An antibody at this site must cover a stretch of β-sheet where acidic and basic side chains lie beside hydrophobic ones, burying the nonpolar surface without leaving charges unpaired. The target is an acyl-CoA thioester hydrolase from Geodermatophilus, and the binder is an Fv. All structures and binding outcomes here are computed, not measured.

Target sequence: MLGLLEDARLAMAAPGAGIILARLEIDYLRQVHYRVSEHLTVSSTITRLGRSSIGMRQDLTQDGELALRADMVLVAFDYAADATSPLTEQQRAHWSQWLVG

Starting design: VH: QVQLQQSGPELEKPGASVKISCKASGYISTRDDFNWVKQSHGKSLEWIGLIVLGSGETSYNQKFRGKATLTVDKSSSTAYMDLLSLTSEDSAVYFCARTNFLEMDDGYWGSGTPVTVSS VL: DIELTQSPAIMSASPGEKVTMTCSASSSVLLLHWYQQKSGTSPKRWIYDVDMLVSGVPGRFSGSGSGNSYSLTISSVEAEDDATYYCQQVGPRLFTFGSGTKVEIK

Folding the sequences together gives this model.
Amino acid sequence: MLGLLEDARLAMAAPGAGIILARLEIDYLRQVHYRVSEHLTVSSTITRLGRSSIGMRQDLTQDGELALRADMVLVAFDYAADATSPLTEQQRAHWSQWLVG
Amino acid sequence: QVQLQQSGPELEKPGASVKISCKASGYISTRDDFNWVKQSHGKSLEWIGLIVLGSGETSYNQKFRGKATLTVDKSSSTAYMDLLSLTSEDSAVYFCARTNFLEMDDGYWGSGTPVTVSS
Amino acid sequence: DIELTQSPAIMSASPGEKVTMTCSASSSVLLLHWYQQKSGTSPKRWIYDVDMLVSGVPGRFSGSGSGNSYSLTISSVEAEDDATYYCQQVGPRLFTFGSGTKVEIK
């Protein structure tokens, strides 16, 4: 299950951007079952944009029922400088497309 | 408006244990952290640890492992800290602070619980 | 463990003066916050994520820095700024407070 959430985050990431998972909290609301004809949906939203930090919620639904809710903080990171970095205007615009109120 | 009500001052003898509480009034989220912070007289702040309201998961400063135990009662939105085997070095004001890691500009602190351990 | 060393430990300033204090980390930090604590009261988060002011914090306050070195600046101090200021690092496993800078307003 966590791999599915990570795959969805990677699909949202801009090329070349460094992101570190700084905090993760998960509610396991329903047991998720693997079945041949099942529909699993990951929905990802940005709940907050800070200087270098990104608040994100990921919900996993199975057959229209919320099964798992993850809330997290991601931090923009410059691996060359080995330090957190401010979100660029381009990165901020990119993440803002999933921003909810 | 959220407020944190901490239990009153404690006067204890060496070797005793004490349990102090921090009750949140107002709305509270399962993502809220209850942090505990020690401040000895005239000294800096020391982070003891946190407990997440919803999951009950804890994280401790290594210095306080075996000294402090954090628990939470979800139904009353009350966090507890047990201090064990008290010595005079445990004399301090102990603060609780409620934060939500998703709302970094949001946080509420209790007024602190003084603990005095007499020699 | 990450140590946060603040400088100076104590400083005096007159109203209207610019004040700058530093927070040096023993290794890189992920998130850095600042707290203000007035005498006899509990601390309050003042600046979060290096340079973001908490709602209600006066605009004369600013934060800066990256990697191992961070600063809090008050562009023109006022009497109400008499307090101790603490930096805090927040990592995945451990939080740490800095040693503190006490600002005394004459």

Numbering is sequential along each chain, and binder residues are marked heavy or light.

## Mutant 1

Heavy R31S replaces an arginine salt-bridged to target D27 and D71, and light L30W enlarges a leucine resting against target I20, A22 and F77. With both substitutions, engagement will likely be greatly impaired relative to the starting design. No reliable complex emerges; lost charge pairing or an oversized indole could be responsible.

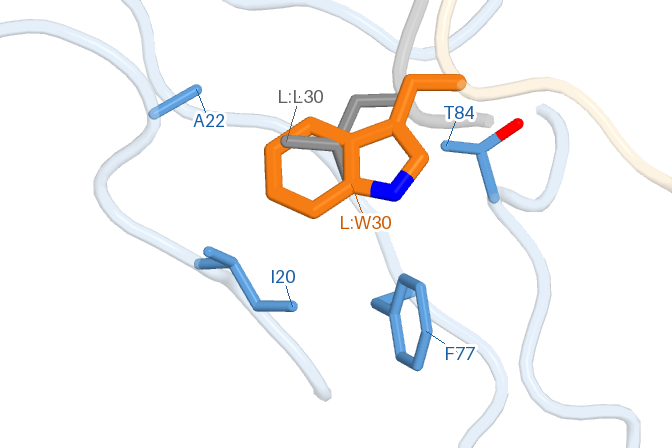
Light L30W near target I20, A22 and F77, with the old side chain gray, the new one orange and target residues blue. In every panel, a dashed line is a polar contact in that particular model; the text goes by what most predictions agree on, which may be fewer bonds.

## Mutant 2

Heavy D33E lengthens the acid paired with target R23, while light L30Q puts an amide against target I20, A22 and F77. This variant may well bind far less tightly than the starting design. Its placement is uncertain, but a shifted salt bridge or a polar group on a hydrophobic patch could be costly.

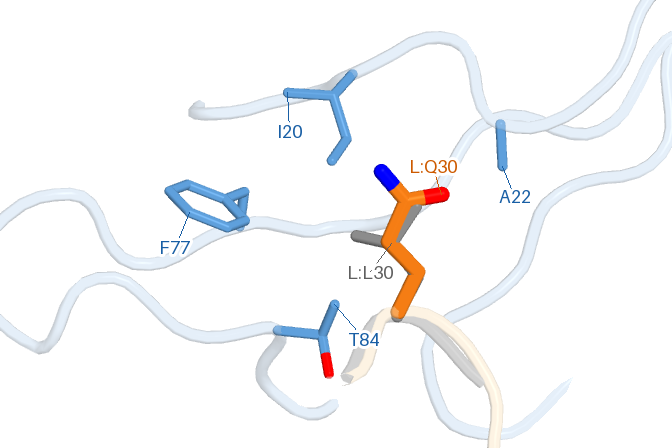
Light L30Q beside target I20, A22 and F77.

## Mutant 3

Heavy L102T alters a CDR-H3 leucine lying against target D71. The predicted effect is to improve binding, and this mutant becomes the current lead. Threonine keeps that contact, and its backbone hydrogen-bonds to target T47, suggesting that a smaller residue lets the loop settle closer. Nearby, heavy M104 shifts from target V73 to S53.

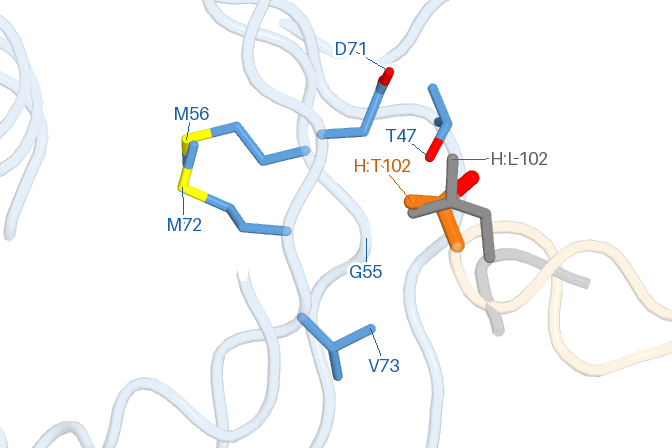
Heavy L102T among target T47, G55, M56 and D71.

## Mutant 4

Light L30F places a ring against target I20 and F77, and light D51P replaces a CDR-L2 aspartate touching target R51. If the lead takes on both, engagement will likely be severely impaired. The complex is poorly defined; crowding by phenylalanine and loop distortion by proline are both plausible.

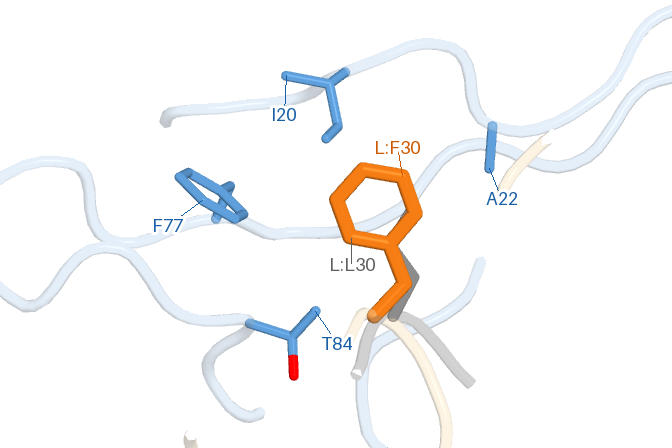
Light L30F beside target I20, A22 and F77.

## Mutant 5

Heavy F101R replaces the CDR-H3 ring that contacts target R23, E25, D71, M72 and V73. Taken alone, it may well leave binding far weaker than the lead's. No dependable geometry results. Despite the neighboring acids, this position probably needs nonpolar packing, and target R23 may repel another arginine.

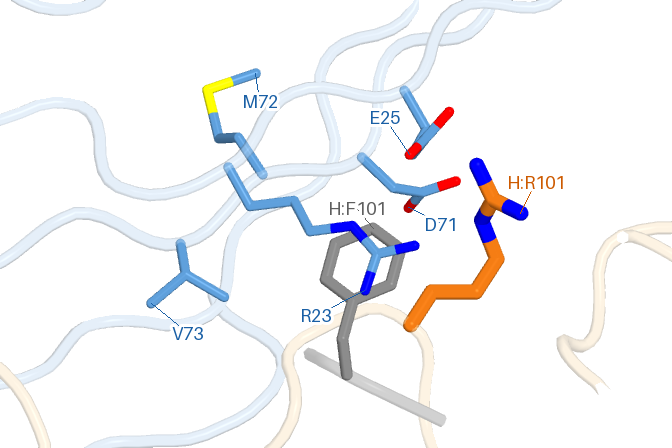
Heavy F101R, overlaid on the earlier design's pose, near target R23, E25, D71 and V73.

## Mutant 6

Heavy F101V shrinks that same residue, and heavy T102R replaces the threonine contacting target T47 and D71. Together they are predicted to reduce binding sharply. Valine no longer reaches target V73, the new arginine approaches target R57, and heavy R31 loses its hydrogen bonds to the target backbone. Incomplete packing and charge repulsion may both contribute.

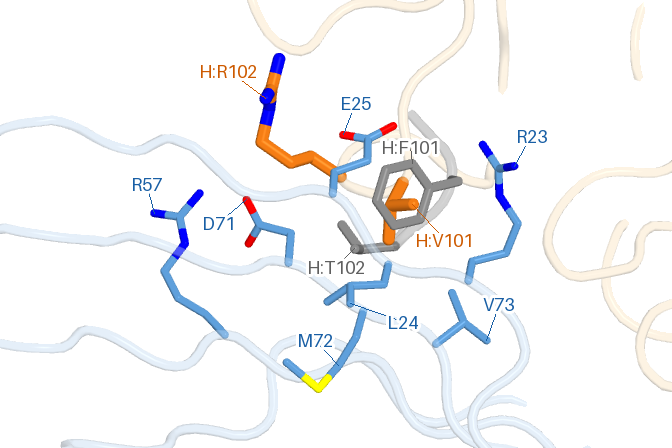
Heavy F101V and T102R among target R23, E25, R57, D71 and V73.

## Mutant 7

Heavy F101Y adds a hydroxyl to the ring lying across target R23, E25 and V73, while light L30Y introduces tyrosine against target I20 and F77. Engagement will likely be much poorer than the lead's. No trustworthy arrangement is found, possibly because one or both sites cannot accommodate a large, polar-tipped ring.

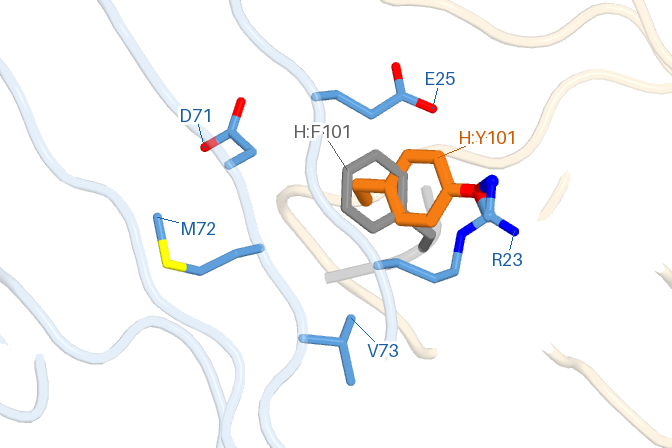
Heavy F101Y near target R23, E25, D71 and V73.

## Mutant 8

Light Y48I replaces a framework tyrosine that lies against target R48. This variant may well bind far less tightly than the lead. Its contacts are unresolved, but isoleucine probably cannot reproduce the ring's support for the arginine or for neighboring binder loops.

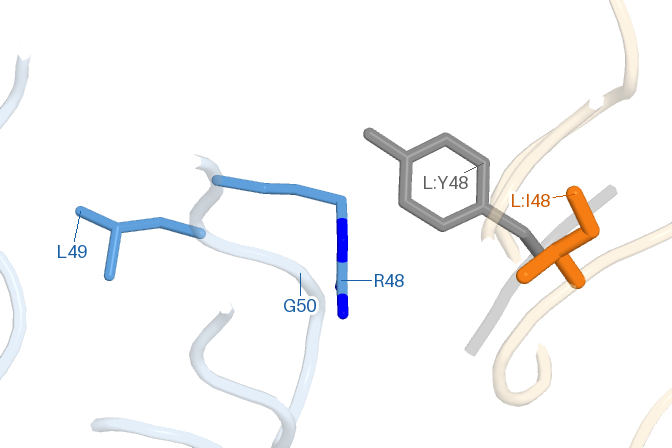
Light Y48I beside target R48, L49 and G50.

## Mutant 9

Heavy E103D shortens a CDR-H3 glutamate whose backbone hydrogen-bonds to target R48, and light P92N replaces a CDR-L3 proline grazing target A22. The pair improves predicted binding, and both are carried forward. Aspartate meets target T47 and forms a salt bridge with R48, whereas asparagine stays peripheral. The new charge pair is a plausible cause, although neither substitution is tested separately.

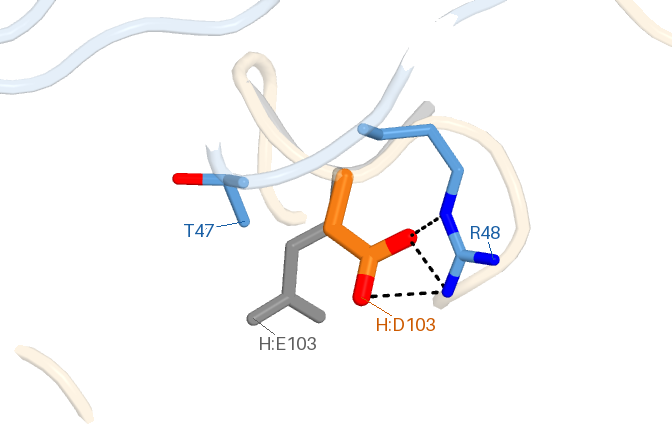
Heavy E103D beside target T47 and R48.

## Mutant 10

Heavy V52N makes a CDR-H2 residue polar at the fringe of target R23 and E25. Engagement will likely be impaired relative to the current lead. Asparagine remains marginal, while heavy T102 and D103 lose their packing against target G55 and T47, respectively. The cost may therefore be indirect, through the seating of CDR-H3.

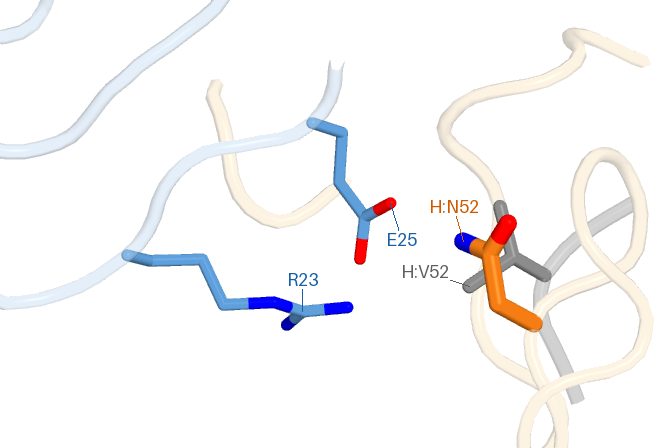
Heavy V52N near target R23 and E25.

## Mutant 11

Light R93N removes a CDR-L3 arginine that pairs with target E25 but also lies near target R23. On its own, it is expected to weaken binding greatly. No clear binding mode remains, suggesting that the salt bridge is worth more than relief from the neighboring positive charge.

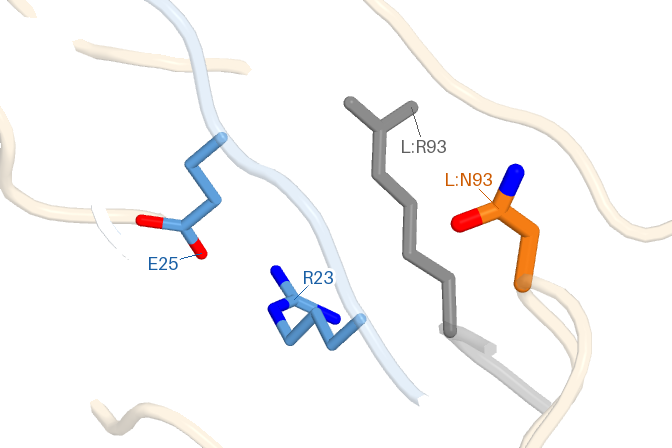
Light R93N near target R23 and E25.

## Mutant 12

Heavy V52I enlarges the valine bordering target R23 and E25, and heavy F101L replaces the ring spanning those residues and target D71, M72 and V73. The computed effect is improved binding, and both enter the lead. Leucine retains all those contacts except M72, while isoleucine stays peripheral. Heavy T30 gains a hydrogen bond to target D27 as heavy R31 loses its bonds to the target backbone. The heavy loops may fit better overall, but the contributions cannot be separated.

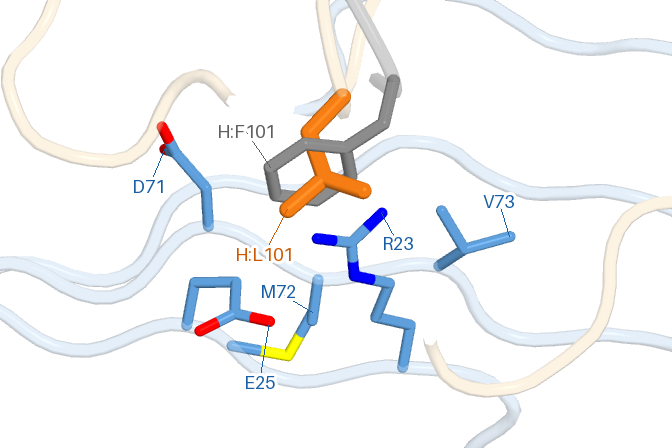
Heavy F101L among target R23, E25, D71, M72 and V73.

## Mutant 13

Light L30P replaces the CDR-L1 leucine covering target I20 and F77. If the lead takes it on, engagement will likely be greatly impaired. Proline only skims target A22, V75 and T84, and heavy M104 loses contact with target V73. Proline probably lacks the reach to cover the hydrophobic patch and may also bend the loop.

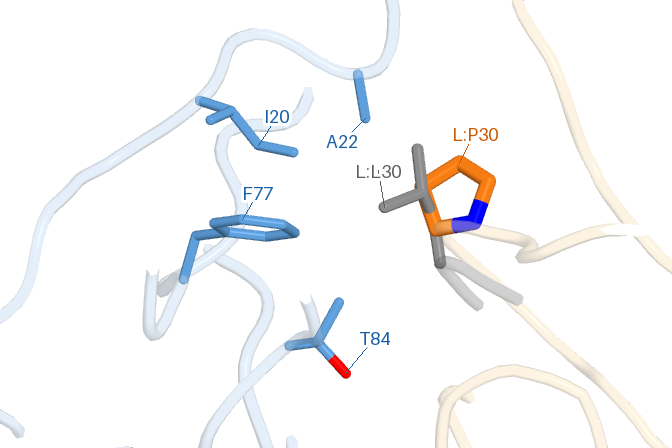
Light L30P near target I20, A22, F77 and T84.

## Mutant 14

Light V50F enlarges a CDR-L2 valine resting on target R51. This variant may well bind about as tightly as the lead, and it is not retained. The ring keeps that contact and reaches target T84, but light L30 leaves target F77, and hydrogen bonds to target R51 and S52 are lost. Gains and losses appear to cancel.

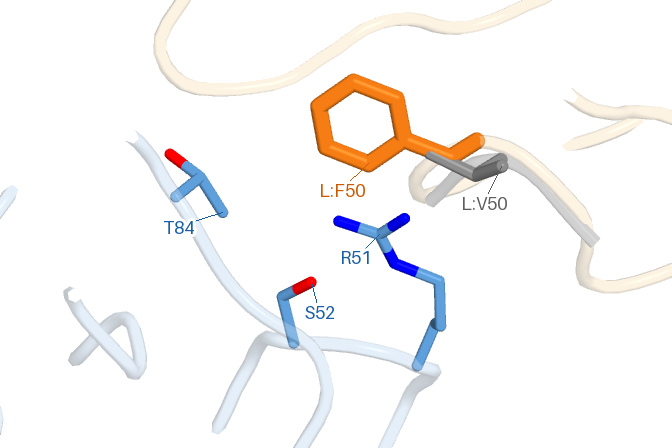
Light V50F beside target R51, S52 and T84.

## Mutant 15

Heavy L50P replaces a CDR-H2 leucine grazing target R23, and light L31P a CDR-L1 leucine brushing target S53, V73 and V75. Their predicted effect is a large reduction in binding. The complex cannot be placed reliably. Such faint contacts do not explain the loss, which may reflect backbone disruption by proline.

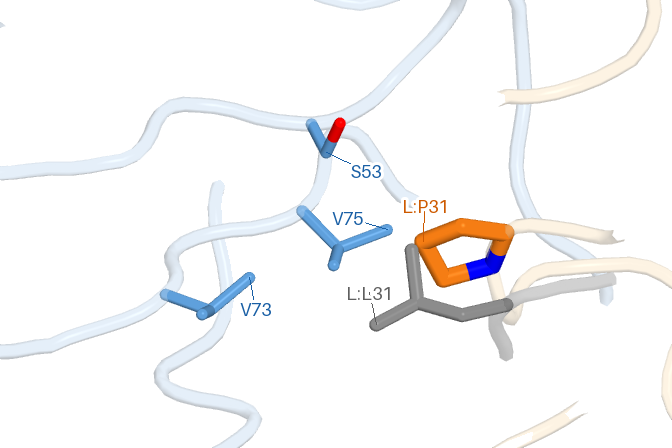
Light L31P, overlaid on the earlier design's pose, near target S53, V73 and V75.

## Mutant 16

Heavy R31N replaces the CDR-H1 arginine that pairs with target D27 and D71 while lying near target R57 and R69; light V29S alters a marginal contact with target T84. Engagement will likely be preserved, and the lead is unchanged. Asparagine hydrogen-bonds to target D71 and the backbone of E25, D27 and R69, while serine stays marginal. These bonds and reduced repulsion may offset the lost salt bridges.

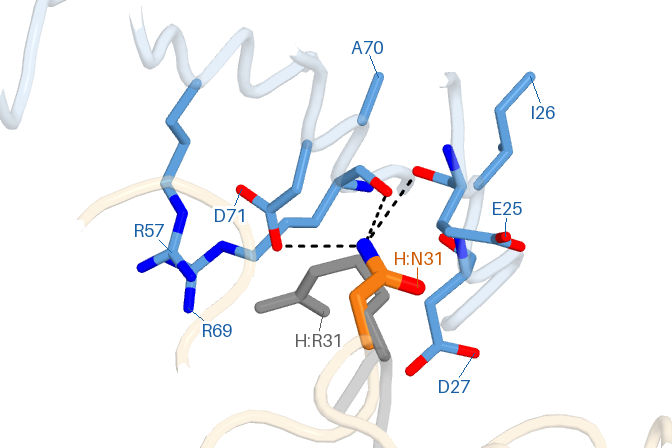
Heavy R31N among target E25, D27, R57, R69 and D71.

## Mutant 17

Heavy R31Y exchanges the same salt-bridging arginine for a ring, and heavy I52V restores valine at the edge of target R23 and E25. This variant may well bind far less tightly than the lead. Its geometry is uncertain. Earlier leads accommodate the valine, so suspicion falls on a poorly fitting tyrosine, although its effect is not isolated.

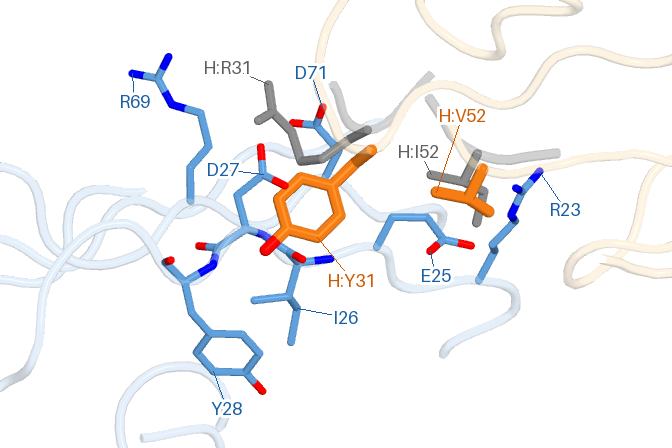
Heavy R31Y and I52V, overlaid on the earlier design's pose, near target R23, E25, D27 and D71.

## Mutant 18

The peripheral heavy I52V now accompanies heavy T102L, which replaces a threonine hydrogen-bonded to target T47 and nestled against G55, M56 and D71. The modelled effect is to reduce binding greatly. Leucine keeps only target G55 and D71, and valine makes no stable contact. Losing the bond to target T47 is a likely cause, consistent with mutant 3, though valine may contribute.

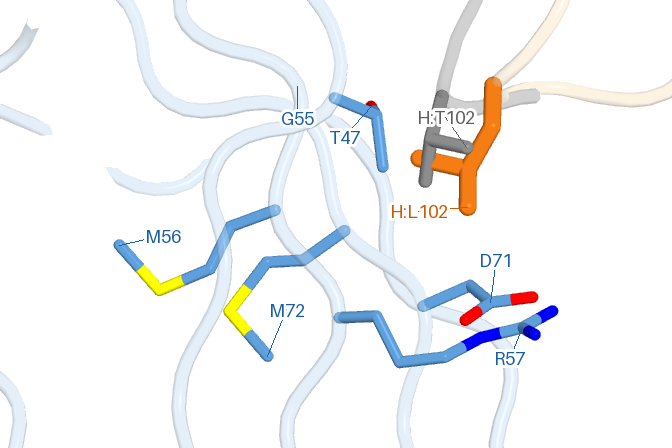
Heavy T102L among target T47, G55, M56 and D71.

## The resulting design

Mutant 12 is the best design overall and is predicted to bind far better than the start. It carries heavy V52I, F101L, L102T and E103D, with light P92N.

Final design: VH: QVQLQQSGPELEKPGASVKISCKASGYISTRDDFNWVKQSHGKSLEWIGLIILGSGETSYNQKFRGKATLTVDKSSSTAYMDLLSLTSEDSAVYFCARTNLTDMDDGYWGSGTPVTVSS VL: DIELTQSPAIMSASPGEKVTMTCSASSSVLLLHWYQQKSGTSPKRWIYDVDMLVSGVPGRFSGSGSGNSYSLTISSVEAEDDATYYCQQVGNRLFTFGSGTKVEIK

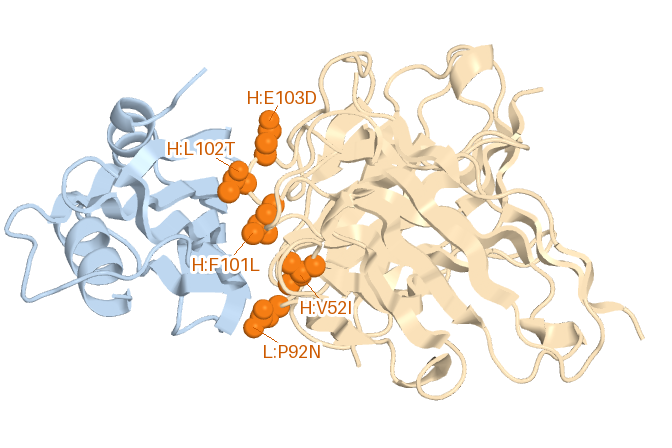
The final complex, with the target pale blue, the binder pale orange and side chains that differ from the start as orange spheres.

The predictions favor medium-sized hydrophobic anchors surrounded by matched polar groups. Leucine at heavy 101 lies across target R23, E25, D71 and V73, where phenylalanine also fits, and leucine at light 30 covers target I20 and F77. Threonine at heavy 102 suits target T47, while aspartate at heavy 103 and tyrosine at light 48 engage target R48. Light R93 pairs with target E25, heavy D33 pairs with target R23, and light D49 hydrogen-bonds along target R51 to S53. Heavy 31 accepts arginine or asparagine facing target D27 and D71, and heavy 52 is best kept aliphatic.

Single substitutions argue against arginine at heavy 101, asparagine at heavy 52 or light 93, proline at light 30 and isoleucine at light 48. Aromatic or polar residues at light 30, bulky residues at heavy 102, serine or tyrosine at heavy 31, and the other prolines introduced also look unfavorable, although that evidence comes mainly from paired substitutions.